Our target is a bacterial DNA transformation protein, or possibly one domain of it. The site we are looking at is built mostly from strands and loops, with aromatic side chains lying among charged ones and a helix contributing as well.

Here is the target sequence: MSVSSDFLQYVIEQLTPIARISSRRMFGGVGLYADEFFFALIDDDTVYFKVDDSNRDDYVARGCKAFRPFADDPTYSMSYFELPADVLEDVDLLRPWARKSFAVAASAAAAKQRRAAKKPATRAKRAKAVAGRKKR

And here is our starting design, a minibinder of 77 residues: SAKEAIIRNIRYLKTMFKYLIMITEELIEELKEAGGDGEKEKLAIKQFLARLDEILGLMAKIAKNLIKAIKQYIKEN

In silico complex, binder last:
């Protein structure tokens, strides 16, 4: 499966007003990065944007389907959904859809780091200050 | 058939291993390009972990279906 250079260039041109866009080949297609976050992919001249529970309904309402890494096997899909063609073609429509996917991609990365770095800080300094006041 | 499902899911696992290798090689290159810059290294690692999580999740699902297909094949033969 391949991505035509004309289609890739067009997608980048539509996204460039919204963010710094770069691309790399991956998954037999092209991966797209906004400010170095991987948020989208292109396969068989179809653009897919990163989705979670926060933006899934936008895509489902449009009848968009999840990306299938194995073309004719619906058993397996990834969390990237077909971008509607009318959204891709209109930068004013594209902007909010793209920004939600940027946030989804950034949130996934932040969640992984927060889990690794998180520890409970249960200092009750306020309670000890109150307890000290009752001395008399 | 059960045999066809075994072969199909083995082929899918091969594909997922290729992608796993690819993202690992990309991380290695990004860490080298960062040249000890801690902020660039953290960003590269964060993005790698997010991509790894999705690939591993899909591989686990494929492996589960492969095991099911093998059990069915043994039951039939």
């Amino acid at each position: 499966m391949s991505v035509s250079s004309d289609f890739l260039q067009y997608v980048i041109e539509q996204l460039t007003p919204i963010a710094r866009i770069s691309s790399r080949r991956m998954f037999g297609g092209v991966g797209l990065y906004a400010d170095e976050f991987f948020f989208a992919l292109i396969d068989d001249d179809t653009v897919y944007f990163k989705v979670d529970d926060s933006n899934r309904d936008d895509y489902v309402a449009r009848g968009c389907k999840a990306f299938r890494p194995f073309a004719d096997d619906p058993t397996y899909s990834m969390s990237y959904f077909e971008l509607p063609a009318d959204v891709l073609e209109d930068v004013d429509l594209l902007r909010p859809w793209a920004r939600k996917s940027f946030a989804v991609a950034a949130s996934a990365a932040a969640a992984k780091q927060r889990r690794a770095a998180k520890k409970p800080a249960t200092r009750a300094k306020r309670a000890k200050a109150v307890a000290g006041r009752k001395k008399r | 058939s059960a045999k066809e499902a075994i072969i199909r899911n083995i082929r899918y696992l091969k594909t997922m291993f290729k992608y796993l290798i690819m993202i690992t090689e990309e991380l290695i290159e990004e860490l080298k390009e960062a040249g000890g810059d801690g902020e660039k290294e953290k960003l590269a690692i964060k993005q790698f972990l997010a991509r790894l999580d999705e690939i591993l999740g899909l591989m686990a699902k494929i492996a589960k279906n492969l095991i099911k297909a093998i059990k069915q094949y043994i039951k039939e033969n």

Every structure and binding effect that follows is a prediction, and nothing has been measured.

The binder meets the target with two helices. Its Tyr12, Met16, Tyr19, Leu58 and Ile62 cover the target's loop aromatics, Phe27, Phe70 and Tyr76, while its Glu30 and Glu54 form salt bridges with the target's Arg24 and Lys50. Each candidate is made from, and compared with, the best design so far, which we'll call the working design.

## Candidate 1: K61M

We begin with K61M in the second helix, and computed binding goes up sharply. The lysine lies against the target's Tyr76 and hydrogen bonds to the backbone of its Thr75. Methionine keeps only the ring contact, so perhaps an uncharged side chain is more comfortable beside this aromatic.

The whole binder also shifts, which may contribute. Its Met16 reaches target Phe27, its Met22 moves from target Met26 to Arg25, and its Glu26 pairs with that arginine, while some contacts around target Glu36 and Phe37 disappear. This becomes the working design.

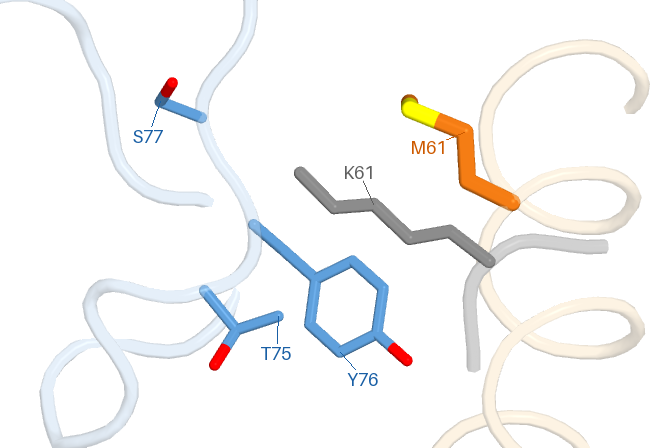
K61M beside target Thr75, Tyr76 and Ser77, with the old side chain in gray, the new one in orange and target residues in blue. Throughout, dashed lines are the polar contacts of just the one model drawn; the text follows the consensus of the predictions, so the two can differ.

## Candidate 2: R8K and K46T

Next come R8K and K46T, one in each helix, with a large predicted loss. The local contacts don't explain it: position 8 still pairs with target Asp73, and position 46 still touches target Glu36. Farther off, binder Arg51 loses its hydrogen bond to target Tyr33, and binder Asp53 leaves target Lys112. We can't separate the two mutations, and neither is kept.

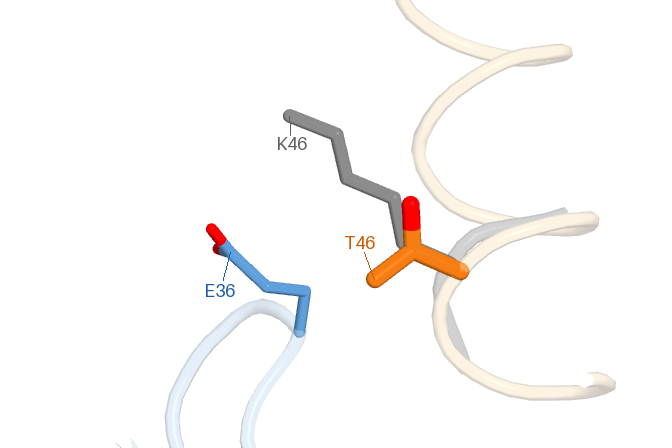
K46T next to the target's Glu36.

## Candidate 3: R8Y and M61Q

With R8Y and M61Q, predicted affinity is about the same. Tyrosine gives up the salt bridge to target Asp73, and glutamine rests on target Tyr76 as methionine does. Unless the effects cancel, this suggests that the bridge is dispensable and that position 61 accepts a neutral polar side chain. The working design stays as it is.

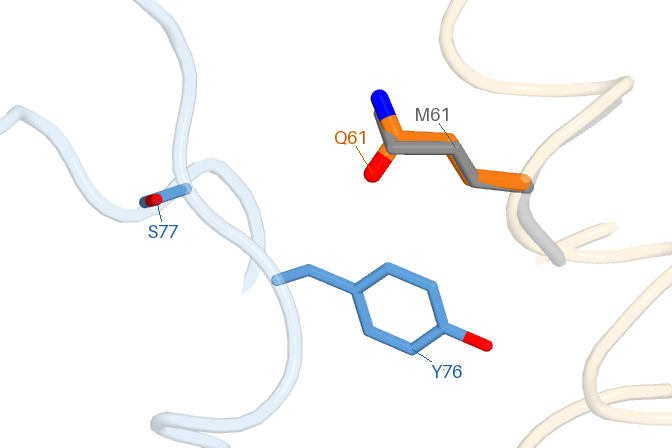
M61Q with the target's Tyr76 and Ser77.

## Candidate 4: N9D and M61K

Combining N9D with M61K sends computed binding steeply down. Asn9, in the binder's first helix, hydrogen bonds to target Tyr76, whereas aspartate only grazes it. The restored lysine still touches that ring, but the binder shifts, and its Met16 comes away from target Phe27. Both mutations put charge beside Tyr76, a plausible cost, though we can't say how much each contributes. We keep Asn9 and Met61.

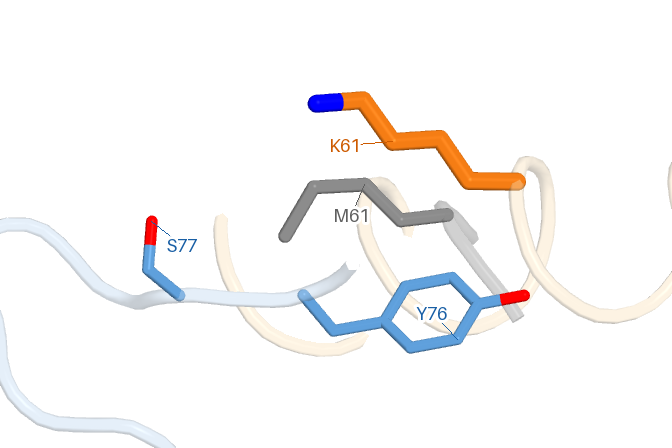
M61K near target residues Tyr76 and Ser77.

## Candidate 5: L58R

Now take L58R, in the second helix: predicted affinity is much lower. Leucine nestles among the target's Phe27, Pro69, Phe70 and Tyr76. Arginine retains Phe27 and finds target Met78, but loses the rest, and binder Glu54 slips off that methionine. The likely trouble is that a long, charged side chain fits poorly into a nonpolar hollow and is costly to take out of water. Leucine stays.

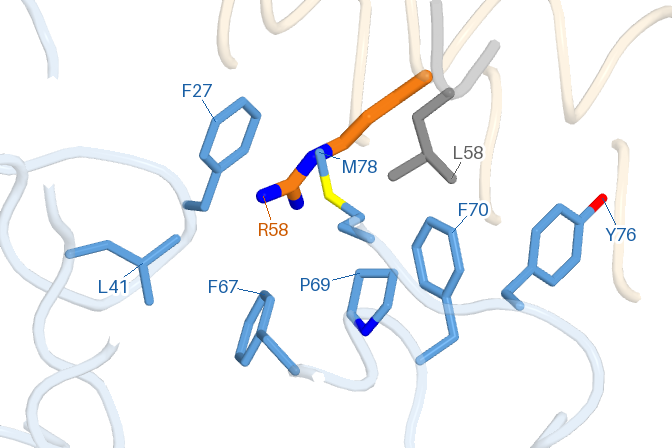
L58R among the target's Phe27, Pro69, Phe70, Tyr76 and Met78.

## Candidate 6: D53Y

D53Y leaves computed binding essentially level. In this second-helix position, both aspartate and tyrosine lean against the target's Lys112. You might expect the negative charge to matter beside a lysine, but the working design has no salt bridge here, and a neutral ring seems to serve equally well. The mutation is not carried forward.

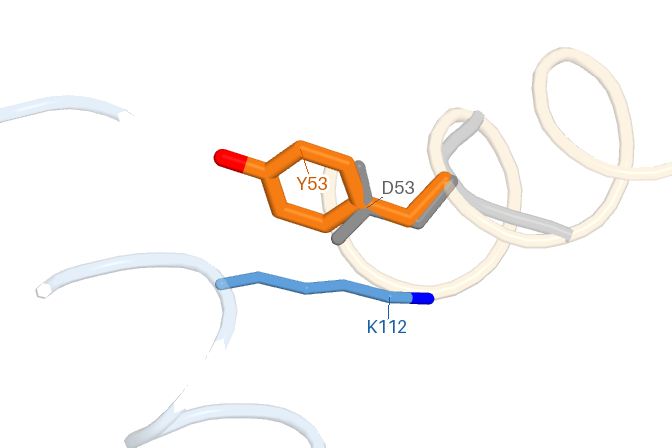
D53Y alongside the target's Lys112.

## Candidate 7: L58Q

L58Q brings a large predicted loss. The modelling finds no reliable placement for this binder, so we have no new contacts to inspect. We do know that leucine sits among the target's loop aromatics, and that both a charged and a neutral polar replacement fare badly. The reasonable inference is that this spot needs a hydrophobic side chain, and we retain Leu58.

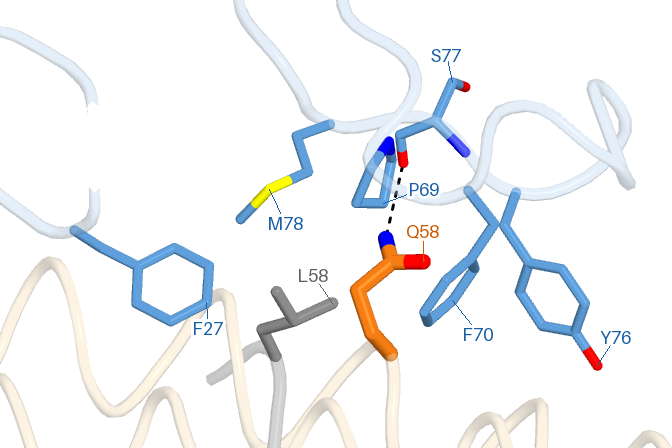
L58Q with target residues Phe27, Pro69, Phe70, Tyr76 and Met78.

## Candidate 8: Q47E

When we make Q47E, computed binding goes down. Gln47, in the binder's second helix, hydrogen bonds to the target's Ser22, Arg24 and Asp35 backbone, and lies against its Tyr33 and Glu36. Glutamate keeps much of this and even forms a salt bridge with Arg24, but the backbone bond is gone.

An amide can both donate and accept hydrogen bonds, while a carboxylate only accepts. That, along with added negative charge near the target's Asp35 and Glu36, probably outweighs the new bridge. Glutamine remains.

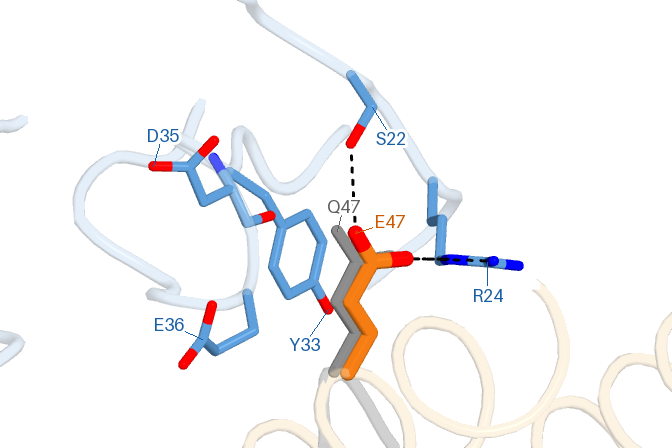
Q47E surrounded by target Ser22, Arg24, Tyr33, Asp35 and Glu36.

## Candidate 9: E26Q and E30L

For E26Q with E30L, predicted affinity is far lower. These first-helix glutamates pair with the target's Arg25 and Arg24, respectively. Afterwards, binder Gln26 hardly reaches either arginine, and Leu30 simply rests against Arg24. A new bridge from binder Arg11 to target Asp72 doesn't make up the difference. Removing both negative charges opposite a positive patch is the likely cause, although their separate costs are unknown. Both glutamates stay.

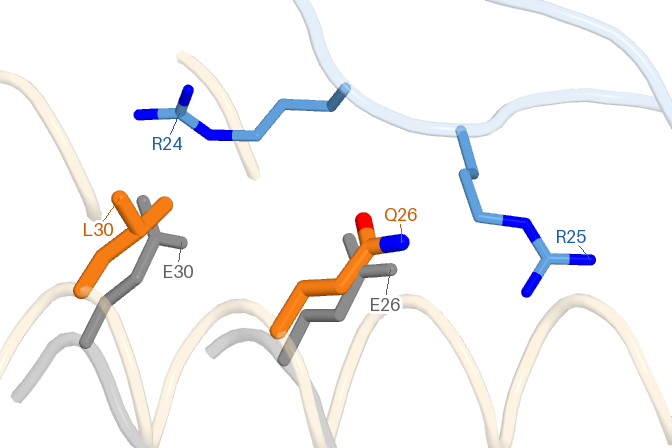
E26Q and E30L opposite the target's Arg24 and Arg25.

## Candidate 10: M22K

M22K, also in the first helix, makes no appreciable difference to computed binding. Methionine lies along the target's Arg25, and lysine puts a positive charge close to it. Binder Glu26 also loses its bridge to that arginine. All this looks unfavorable, so the contacts don't account for the level result. We continue with Met22.

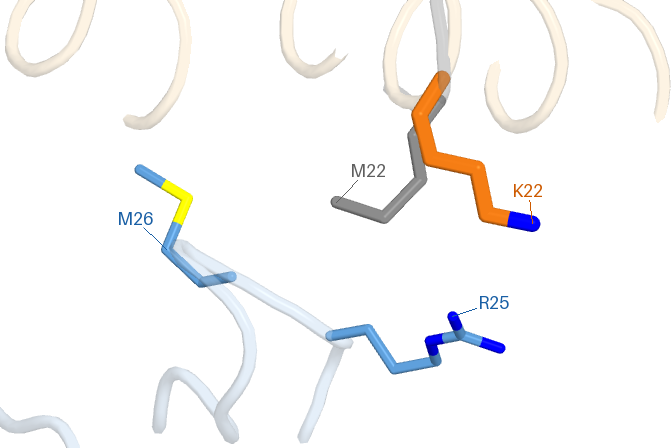
M22K near the target's Arg25 and Met26.

## Candidate 11: A50M

With A50M in the second helix, predicted affinity holds steady. Alanine only brushes the target's Tyr33, Glu36 and Phe38, while methionine extends to make real contact with its Phe37, Phe38 and Ala105. There is evidently room here, but filling it brings no predicted gain, perhaps because ordering a flexible side chain has its own cost. The working design keeps alanine.

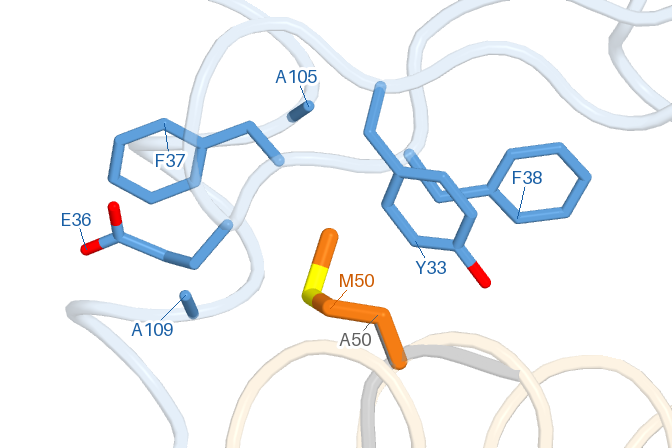
A50M with target Tyr33, Glu36, Phe37, Phe38 and Ala105.

## Candidate 12: R51A and K64R

R51A and K64R, both in the second helix, give a predicted gain. Binder Arg51 touches the target's Arg24, Met26 and Tyr33, and hydrogen bonds to that tyrosine and to the target's Arg25 backbone. But it also holds its positive charge close to Arg24. Alanine keeps only the Met26 contact. Elsewhere, binder Tyr19 settles against target Gly28, and binder Glu54 leaves Met26.

Relief of charge repulsion is an attractive explanation, since neither lysine nor arginine at position 64 has a lasting contact with the target. Still, neither mutation is tested alone. Both join K61M in the working design.

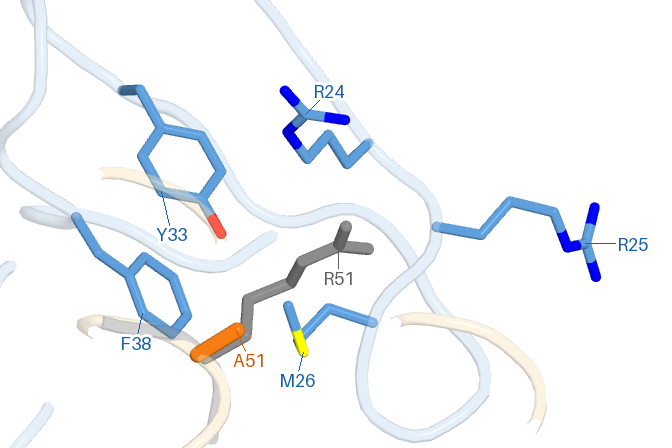
R51A facing the target's Arg24, Arg25, Met26, Tyr33 and Phe38.

## Candidate 13: Y19H

After Y19H, computed binding is about where it was. This first-helix tyrosine lies against the target's Phe27 and Gly28 and hydrogen bonds to the glycine's backbone. Histidine keeps just the Phe27 contact. A ring against that phenylalanine may be enough, with the hydrogen bond adding little. We keep tyrosine.

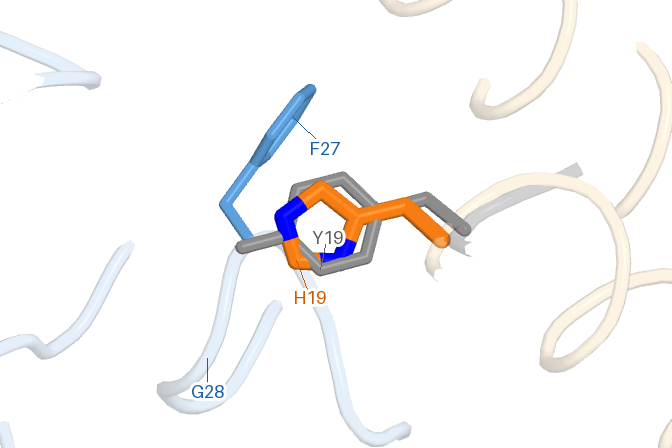
Y19H beside target Phe27 and Gly28.

## Candidate 14: R8M

R8M yields neither a predicted gain nor a loss. Arginine's salt bridge to target Asp73 disappears, and methionine finds no stable partner. Here a single mutation supports what candidate 3 suggested: the bridge contributes little, as is common for charge pairs exposed to water. It also points toward K46T in candidate 2, without proving it responsible. The working design retains Arg8.

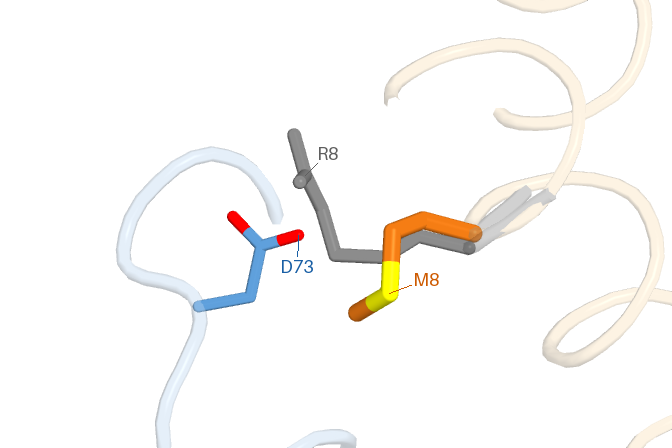
R8M and the target's Asp73.

## Candidate 15: D53E

Predicted affinity is effectively unchanged by D53E. The longer glutamate keeps aspartate's contact with target Lys112 and adds a salt bridge to it. Aspartate, tyrosine and glutamate have now all performed alike, suggesting that charge pairing with this flexible lysine matters little. Aspartate stays.

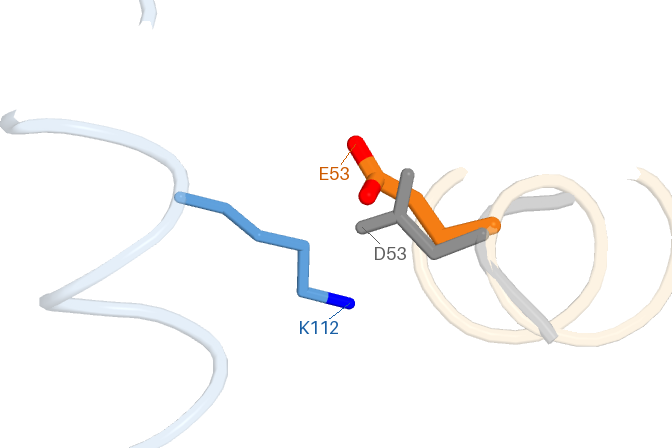
D53E next to target Lys112.

## Candidate 16: I23L and Q47D

The pair I23L and Q47D takes computed binding a long way down. In the first helix, isoleucine's faint contact with target Met26 gives way to leucine against target Arg24. At position 47, aspartate holds on to the target's Ser22 and Tyr33 but loses its Arg24, Glu36 and Asp35 backbone. Binder Leu43 also parts from target Asp35 and Glu36.

A shorter, acidic side chain probably can't sustain glutamine's network, which agrees with Q47E, although I23L may share the blame. Neither is adopted.

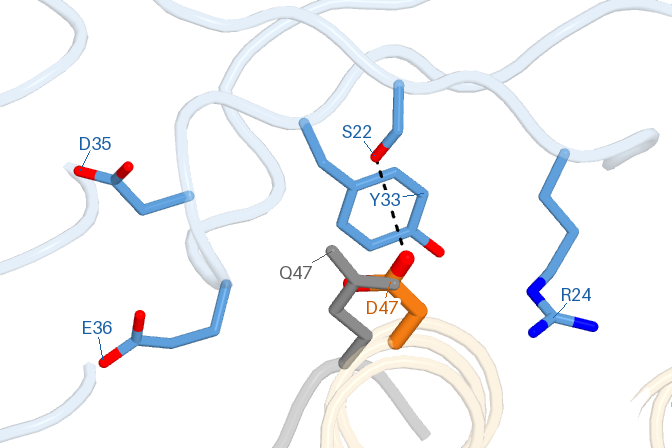
Q47D among target residues Ser22, Arg24, Tyr33, Asp35 and Glu36.

## Candidate 17: E30M

With E30M, computed binding shows no real change. The salt bridge to target Arg24 becomes a packing contact, and binder Gln47 loses its hold on that arginine. In possible compensation, binder Glu26 settles against the target's Arg24 and Arg25, and binder Met22 reaches target Met26. Compare candidate 9: the charge at position 30 seems expendable, at least while Glu26 remains. The working design is unchanged.

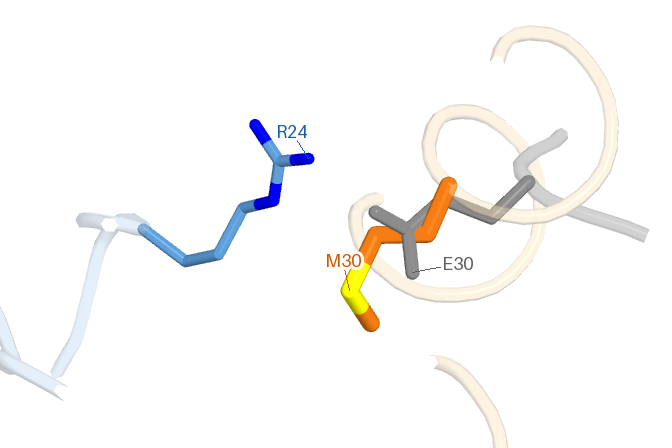
E30M beside the target's Arg24.

## The resulting design

The best design overall is candidate 12, which carries K61M, R51A and K64R and has a much higher predicted affinity than our starting point.

Its sequence is: SAKEAIIRNIRYLKTMFKYLIMITEELIEELKEAGGDGEKEKLAIKQFLAALDEILGLMAMIARNLIKAIKQYIKEN

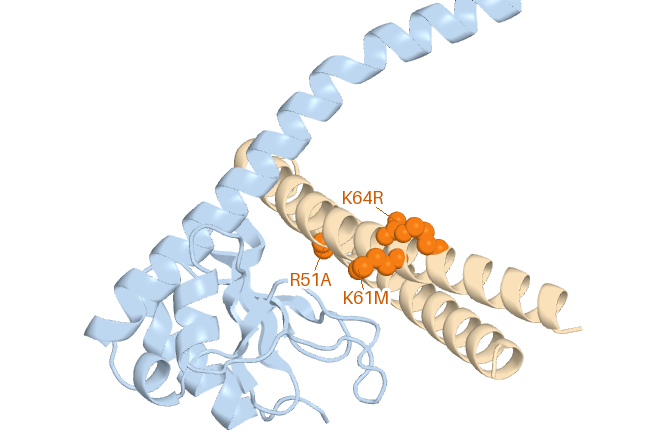
The whole final complex, with the target in pale blue, the binder in pale orange and the side chains changed by R51A, K61M and K64R as orange spheres.

So what does this target want? The predictions favor hydrophobic cover for its Phe27, Phe70 and Tyr76. Binder Leu58 is the clearest case, since both polar replacements bring large predicted losses. Beside Tyr76, neutral residues appear preferable: asparagine at binder position 9, and methionine or possibly glutamine at 61. Either ring tried at 19 will do. The binder's Tyr12, Met16, Ile55 and Ile62 add further cover, and its Glu54 pairs with target Lys50, though these positions are untested.

Along the target's strands, the predictions favor glutamine at binder position 47, where it can both donate and accept hydrogen bonds, and some negative charge at 26 or 30 facing the target's arginines. A small, neutral residue at 51 looks helpful, with the caveat that it arrives together with K64R.

They argue against polar side chains at binder position 58, acids at 47, neutralizing 26 and 30 together and, less certainly, charge at 9 or 61 and threonine at 46. And they offer little reward for extra bulk at 50 or for salt bridges from 8 and 53, so an added contact is not in itself a reason to expect tighter binding.